Shaping a nanobody against a bacterial cupin protein

The nanobody covers a patch of strands and neighboring loops on a bacterial cupin domain-containing protein. This surface mixes nonpolar valine, alanine and isoleucine with charged arginines and glutamates. Every structure and outcome here is computed, and none comes from a binding experiment.

Target sequence: MQYLNQAKSMIRKRPVPGLEGTMIHGESMTVASWTFVAGTALPEHSHPHEQIALVVEGELELTIGGDLHVLRSGDAAVIPGGTPHSARAVTICRVMDTFHPVREDFR

Starting nanobody: QVQLQESGGGLVQAGGSLRLSCAASGRISEFDIEGWFRQAPGKEREFVAAVLGEGDDKYNADSVKGRFTISRDNAKNTVSLQMNSLKPEDTAVYYCAAFVENPDSPKFKQYWGQGTQVTVSS

Predicted starting complex, target first:
């Protein structure tokens, strides 16, 4: 059993400039806690993992399968595995992504 | 906790320059975001510029790209905004802000200055 607190992360990733996150991996799931600086765009990509994106703070434009959604604090979207998606932060954002199975590429 | 104090606002003619400074008291870490926002009368507050991490990652709103430059002096715990080629549309109250990681919440703790008026006359 592992207890981790949010104050300091053990694993950090920076997929693009302006997007930084901390990773928490269980046996079957990954949680990524992201910070987007306003104006940051994450280019369209896909992965086999199912993803749930939850916006904790701010306004995020999330395009899923070509459809644009604007998410604000408390809004969430389910991104099925294999679905192309992209994101752009309208404001500074905190976003929690949950993946199943584990994102081994984020280790 | 964190207190932010702006300086450098004022009246300037179009085409002119102005430098805003924001002194922070309290802890600002490499994972925090510091930046500038502005609010014109009757409009919502909008993002202007920010620095992330050690101050190497700088971001500007499209409306000010090429004209405004944000910088951070880590020794003085100060964030500055150099504003060049000012236009009447840049008239607003400018706010310094810090978005600080919160150990008790996934949301930022947000700290805001009181604002400094920038007026650009034609």

Residues are numbered sequentially along each chain, not by an antibody scheme. All edits are to the binder, in its binding loops (CDR1, CDR2 and CDR3) or their supporting framework. Each variant is built from and compared with the current lead, the best design so far.

What do I33->L and F108->W do together? In CDR1, I33 rests against target T35 and I92. In CDR3, F108 meets target T35, E57, I92 and R94, and its backbone hydrogen-bonds to E57. The variant is predicted to bind more tightly and becomes the current lead. W108 keeps those contacts and adds target C93, while L33 retains only I92. Binder F47 gains target I92, and binder L52 loses target V37. The larger ring may cover the strand surface better, though neither edit is tested alone.

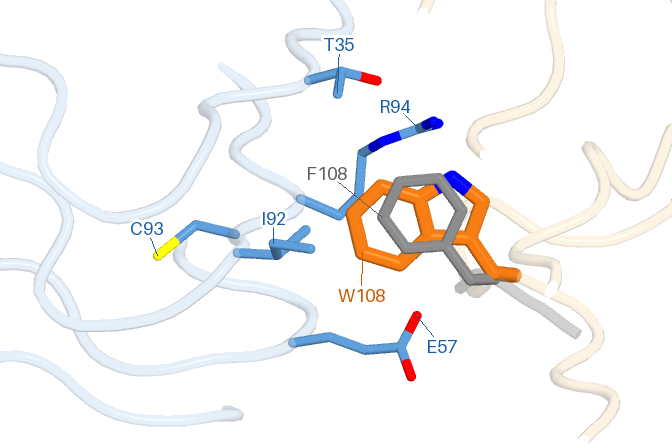
F108->W beside target T35, E57, I92, C93 and R94, with the old side chain gray, the new one orange and target residues blue. Only one of the repeated predictions is pictured each time, with dashes for its possible hydrogen bonds; the description keeps to bonds found in a majority of the models.

How does the binder respond to I28->T, F31->I and L52->Y? In CDR1, I28 has no lasting target contact and F31 lies against target R12, while L52 in CDR2 meets target E20 and T35. It is predicted to bind far more weakly, with no reliable placement on the target. Losing a flat ring beside arginine or crowding position 52 could each contribute.

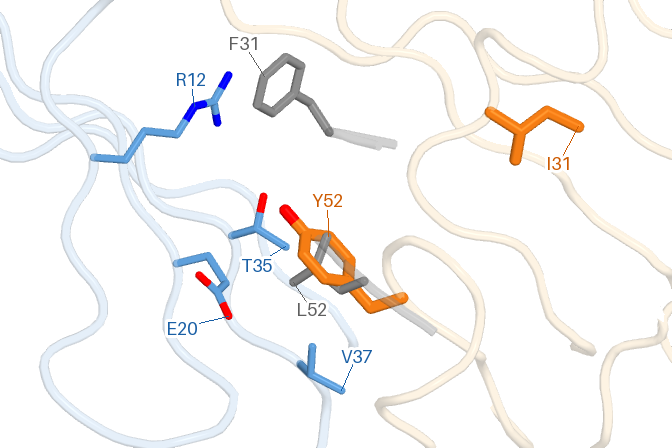
L52->Y and F31->I with target R12, E20, T35 and V37.

What follows from Q110->N, at a CDR3 glutamine that hydrogen-bonds to target E57? This variant is predicted to bind much more weakly, and where it sits is uncertain. Asparagine offers the same amide on a side chain one carbon shorter, so it may fall short of the glutamate.

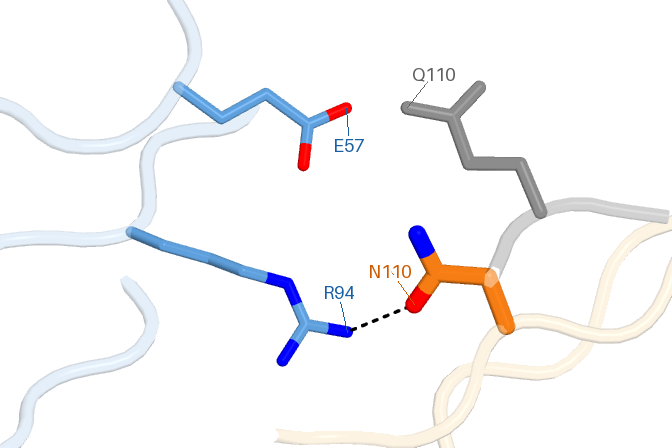
Q110->N with target E57 and R94.

What happens with L52->F, D56->G and D57->E in CDR2? L52 touches target E20 and T35, D56 has no regular partner, and D57 forms a salt bridge with target R14 while lying near the like-charged target E20. The variant is predicted to bind about as tightly, so the current lead stays. F52 touches the same residues as leucine, and G56 makes no lasting contact. Binder E57 keeps the salt bridge and also lies against R14. Preserving a nonpolar residue at 52 and an acid at 57 appears to preserve their roles.

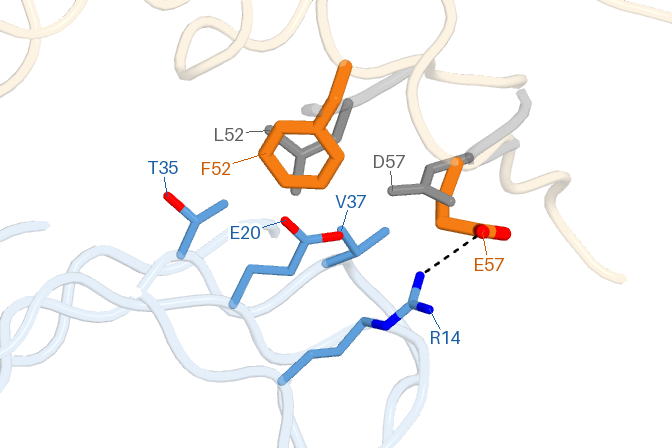
L52->F and D57->E with target R14, E20, T35 and V37.

How does Y59->G fare? This CDR2 tyrosine covers target P17, G18 and V37 and hydrogen-bonds to the G18 backbone. The glycine variant is predicted to bind more tightly and is carried forward. G59 only grazes target V37 and A38, but the whole binder shifts. Its F31 gains target E20, L33 gains target T35 and F47 gains target T91, while its D57 no longer sits close to E20. The tyrosine, despite its own contacts, may have kept the binder from a better overall fit.

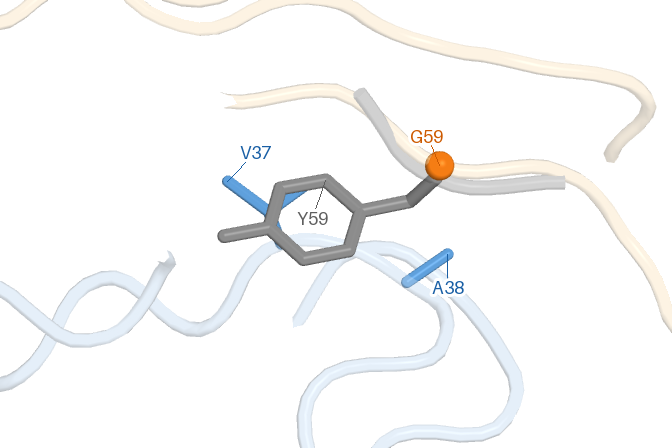
Y59->G with target V37 and A38, the old binder laid onto the new pose.

What comes of E54->I and G55->F, at CDR2 positions with no consistent target contact? The pair is predicted to bind far more weakly, and no dependable pose emerges. Direct contacts do not explain this, although the bulky nonpolar side chains might distort the loop.

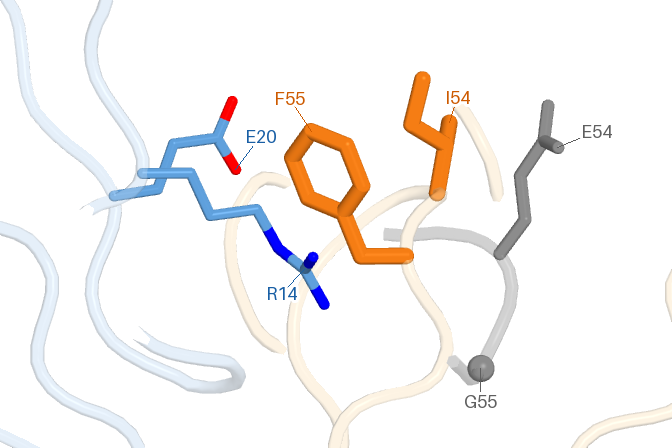
G55->F and E54->I with target R14 and E20, the variant laid onto the earlier design's pose.

Where do E30->D, D104->H and W108->N take the design? E30 in CDR1 brushes target E20, and D104 in CDR3 has no steady partner. W108 lies against target E57, I92, C93 and R94, with its backbone bonded to E57. The result is predicted to bind much more weakly and cannot be placed with confidence. Trading a broad ring for a small polar amide is the likeliest cost, but the other edits may share in it.

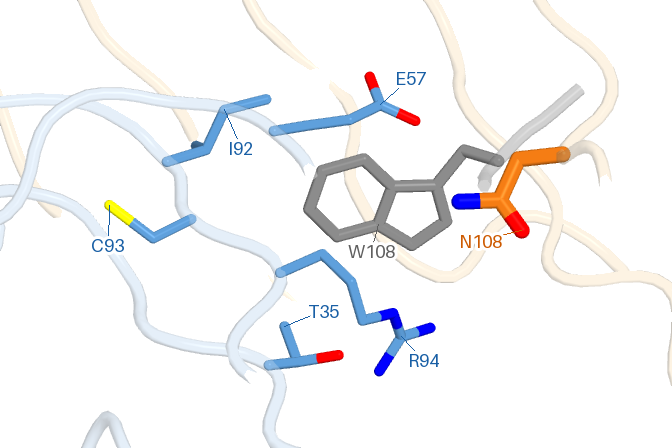
W108->N with target T35, E57, I92, C93 and R94, shown in the earlier design's pose.

What is the effect of F31->Y, D57->E and P103->Y? F31 touches target R12 and E20. D57 forms a salt bridge with target R14, touches target G18 and hydrogen-bonds to its backbone. P103 in CDR3 skims target N5 and Q6. Predicted to bind more tightly, this variant becomes the current lead. Y31 keeps the same partners, binder E57 keeps the aspartate's contacts and adds target P17, and Y103 settles against N5 and Q6. The extra reach at 57 and 103 plausibly covers these target loops better, though no single edit can take the credit.

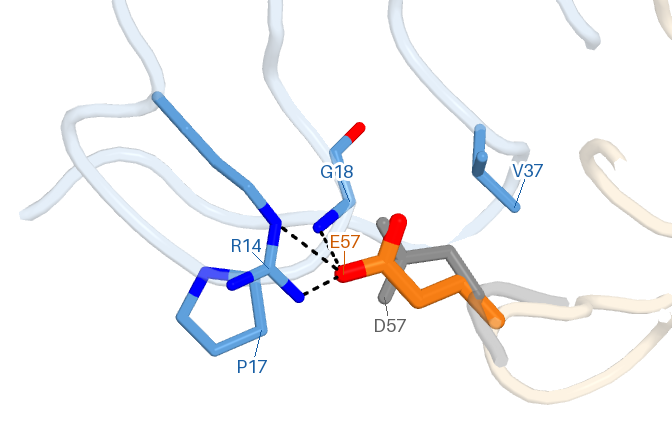
D57->E with target R14, P17, G18 and V37.

What does E101->Q do, at a CDR3 glutamate that forms a salt bridge with target R94? The variant is predicted to bind far more weakly. Q101 still hydrogen-bonds to R94, but the charge pairing is gone, and binder Y103 loses target N5. Since glutamine is almost the same size and shape, the negative charge is probably what matters.

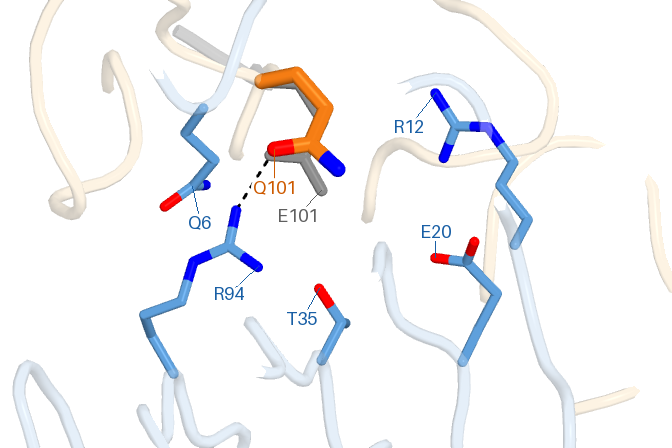
E101->Q with target Q6, R12, E20, T35 and R94.

How do E54->I, G59->E and Q110->N work out together? E54 has no lasting contact, G59 grazes target V37 and A38, and Q110 hydrogen-bonds to target E57. The combination is predicted to bind much more weakly, leaving its position unresolved. Q110->N was costly alone in an earlier lead and could be enough here, so little can be inferred about the other edits.

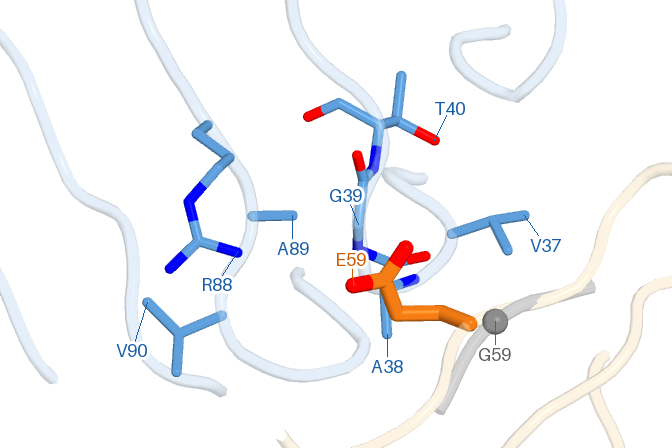
G59->E with target residues including V37, A38 and R88, shown in the earlier design's pose.

What does Q110->N do by itself in the current lead, where the glutamine still bonds to target E57? Again the variant is predicted to bind far more weakly, without a trustworthy pose. The edits adopted elsewhere do not seem to relieve the need for glutamine's reach.

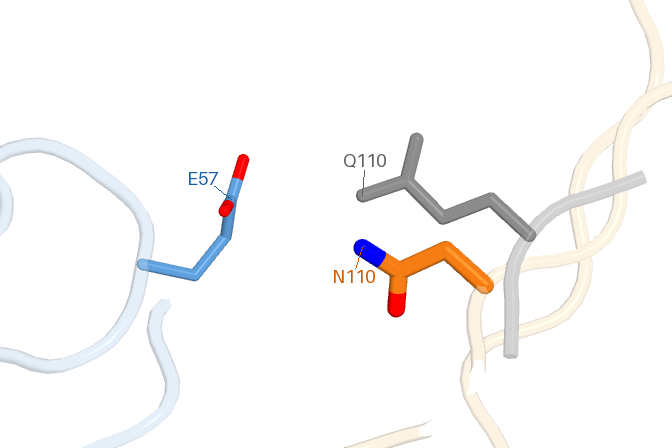
Q110->N with target E57.

And G55->F alone, at a CDR2 glycine with no regular target partner? This variant is predicted to bind more weakly. F55 finds no steady partner either, so the contacts offer no explanation. Glycine may permit a backbone shape that phenylalanine adopts less easily.

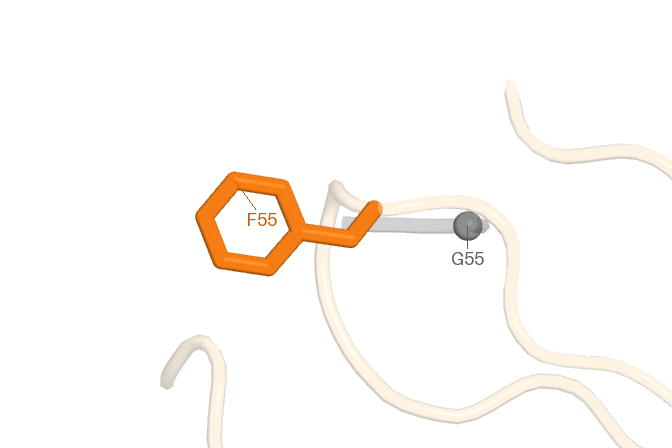
G55->F, with no target residue close enough to be drawn.

What results from pairing Y31->I with Q110->N? Y31 lies against target R12 and E20, and Q110 bonds to target E57. The variant is predicted to bind much more weakly, and its placement is unclear. Both variants with isoleucine at 31 fare poorly, but both carry other edits, and Q110->N could account for this result unaided.

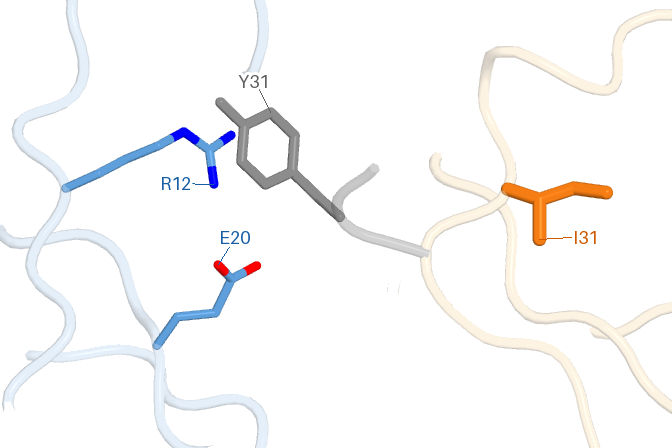
Y31->I with target R12 and E20, shown in the earlier design's pose.

How does G59->E fare on its own, where glycine lightly touches target V37 and A38? It is predicted to bind far more weakly, with no convincing arrangement on the target. Size alone is an unlikely cause, since earlier leads accommodate tyrosine here. More probably, a charged group that prefers water is poorly suited to this nonpolar spot.

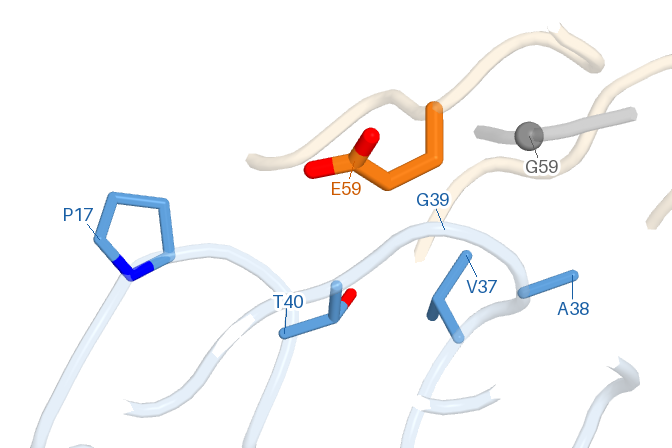
G59->E with target P17, V37, A38, G39 and T40.

What about F99->L together with Q110->N? In CDR3, F99 rests on target I92 and Q110 bonds to target E57. This pair is predicted to bind much more weakly and yields no reliable pose. Leucine might cover I92 less fully, but its effect cannot be separated from that of the shorter amide at 110.

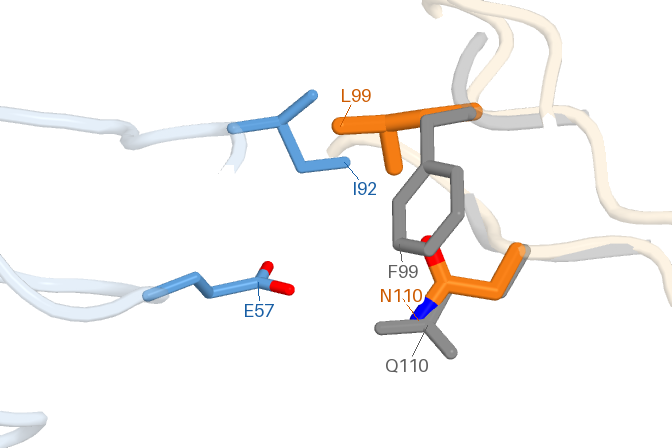
F99->L and Q110->N with target E57 and I92, shown in the earlier design's pose.

What changes with G53->W, G59->E and Q110->N? G53 in CDR2 has no consistent contact, G59 skims target V37 and A38, and Q110 bonds to target E57. The binder is predicted to bind far more weakly and has no well-defined position. The edits at 59 and 110 each cause a large loss alone, so the effect of tryptophan at 53 remains unknown.

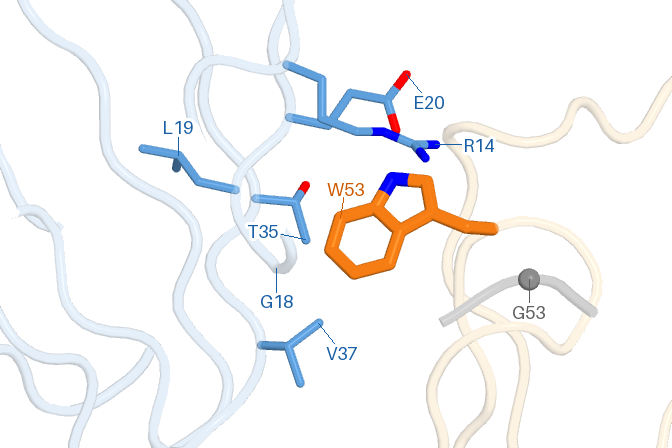
G53->W with target R14, G18, L19, E20, T35 and V37.

How does the design take P106->G? This CDR3 proline lies against target M96, and its backbone hydrogen-bonds to target R94. The variant is predicted to bind much more weakly, and its pose is uncertain. Glycine removes the nonpolar ring and frees the backbone, which may loosen the loop that also presents binder W108.

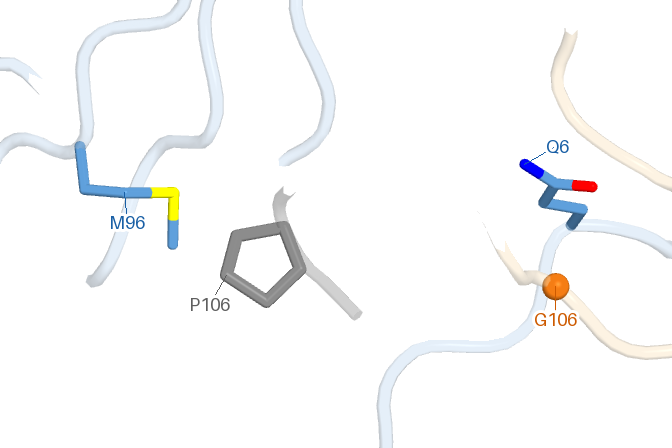
P106->G with target Q6 and M96, shown in the earlier design's pose.

The best design overall carries F31->Y, I33->L, D57->E, Y59->G, P103->Y and F108->W. It is predicted to bind far more tightly than the starting nanobody, with moderate confidence in the modelled interface.

Final nanobody: QVQLQESGGGLVQAGGSLRLSCAASGRISEYDLEGWFRQAPGKEREFVAAVLGEGDEKGNADSVKGRFTISRDNAKNTVSLQMNSLKPEDTAVYYCAAFVENYDSPKWKQYWGQGTQVTVSS

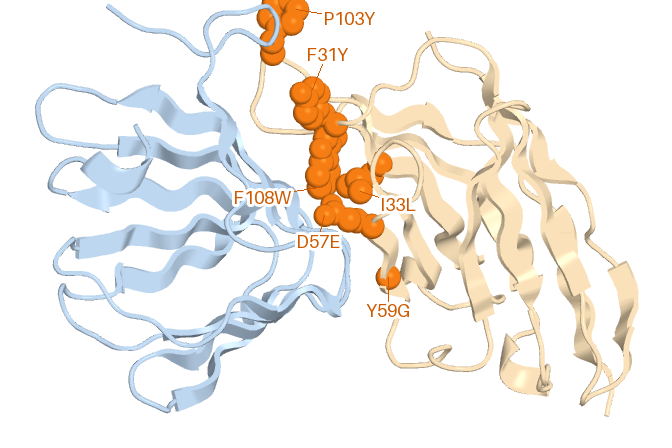
The whole final complex, with the target pale blue, the binder pale orange and side chains that differ from the start as orange spheres.

The predictions favor a binder that covers target I92 and its surroundings with nonpolar and aromatic side chains, here L33, F47, F99 and W108. Around this center, binder L52 meets target V37, Y31 meets target R12 and E20, and Y103 meets target N5 and Q6. These choices rest on modelled contacts and grouped edits, so their individual worth is less certain. The same holds for the acids at binder 57 and framework position 62, which pair with target R14 and R88.

Single edits give the clearest guidance. The predictions favor a negative charge at binder 101 for target R94, glutamine at 110 to reach target E57, proline at 106 against target M96, and glycine at 59 beside target V37 and A38. They disfavor neutralizing 101, shortening 110, making 106 flexible, putting glutamate at 59, or replacing the glycine at 55 with a bulky ring.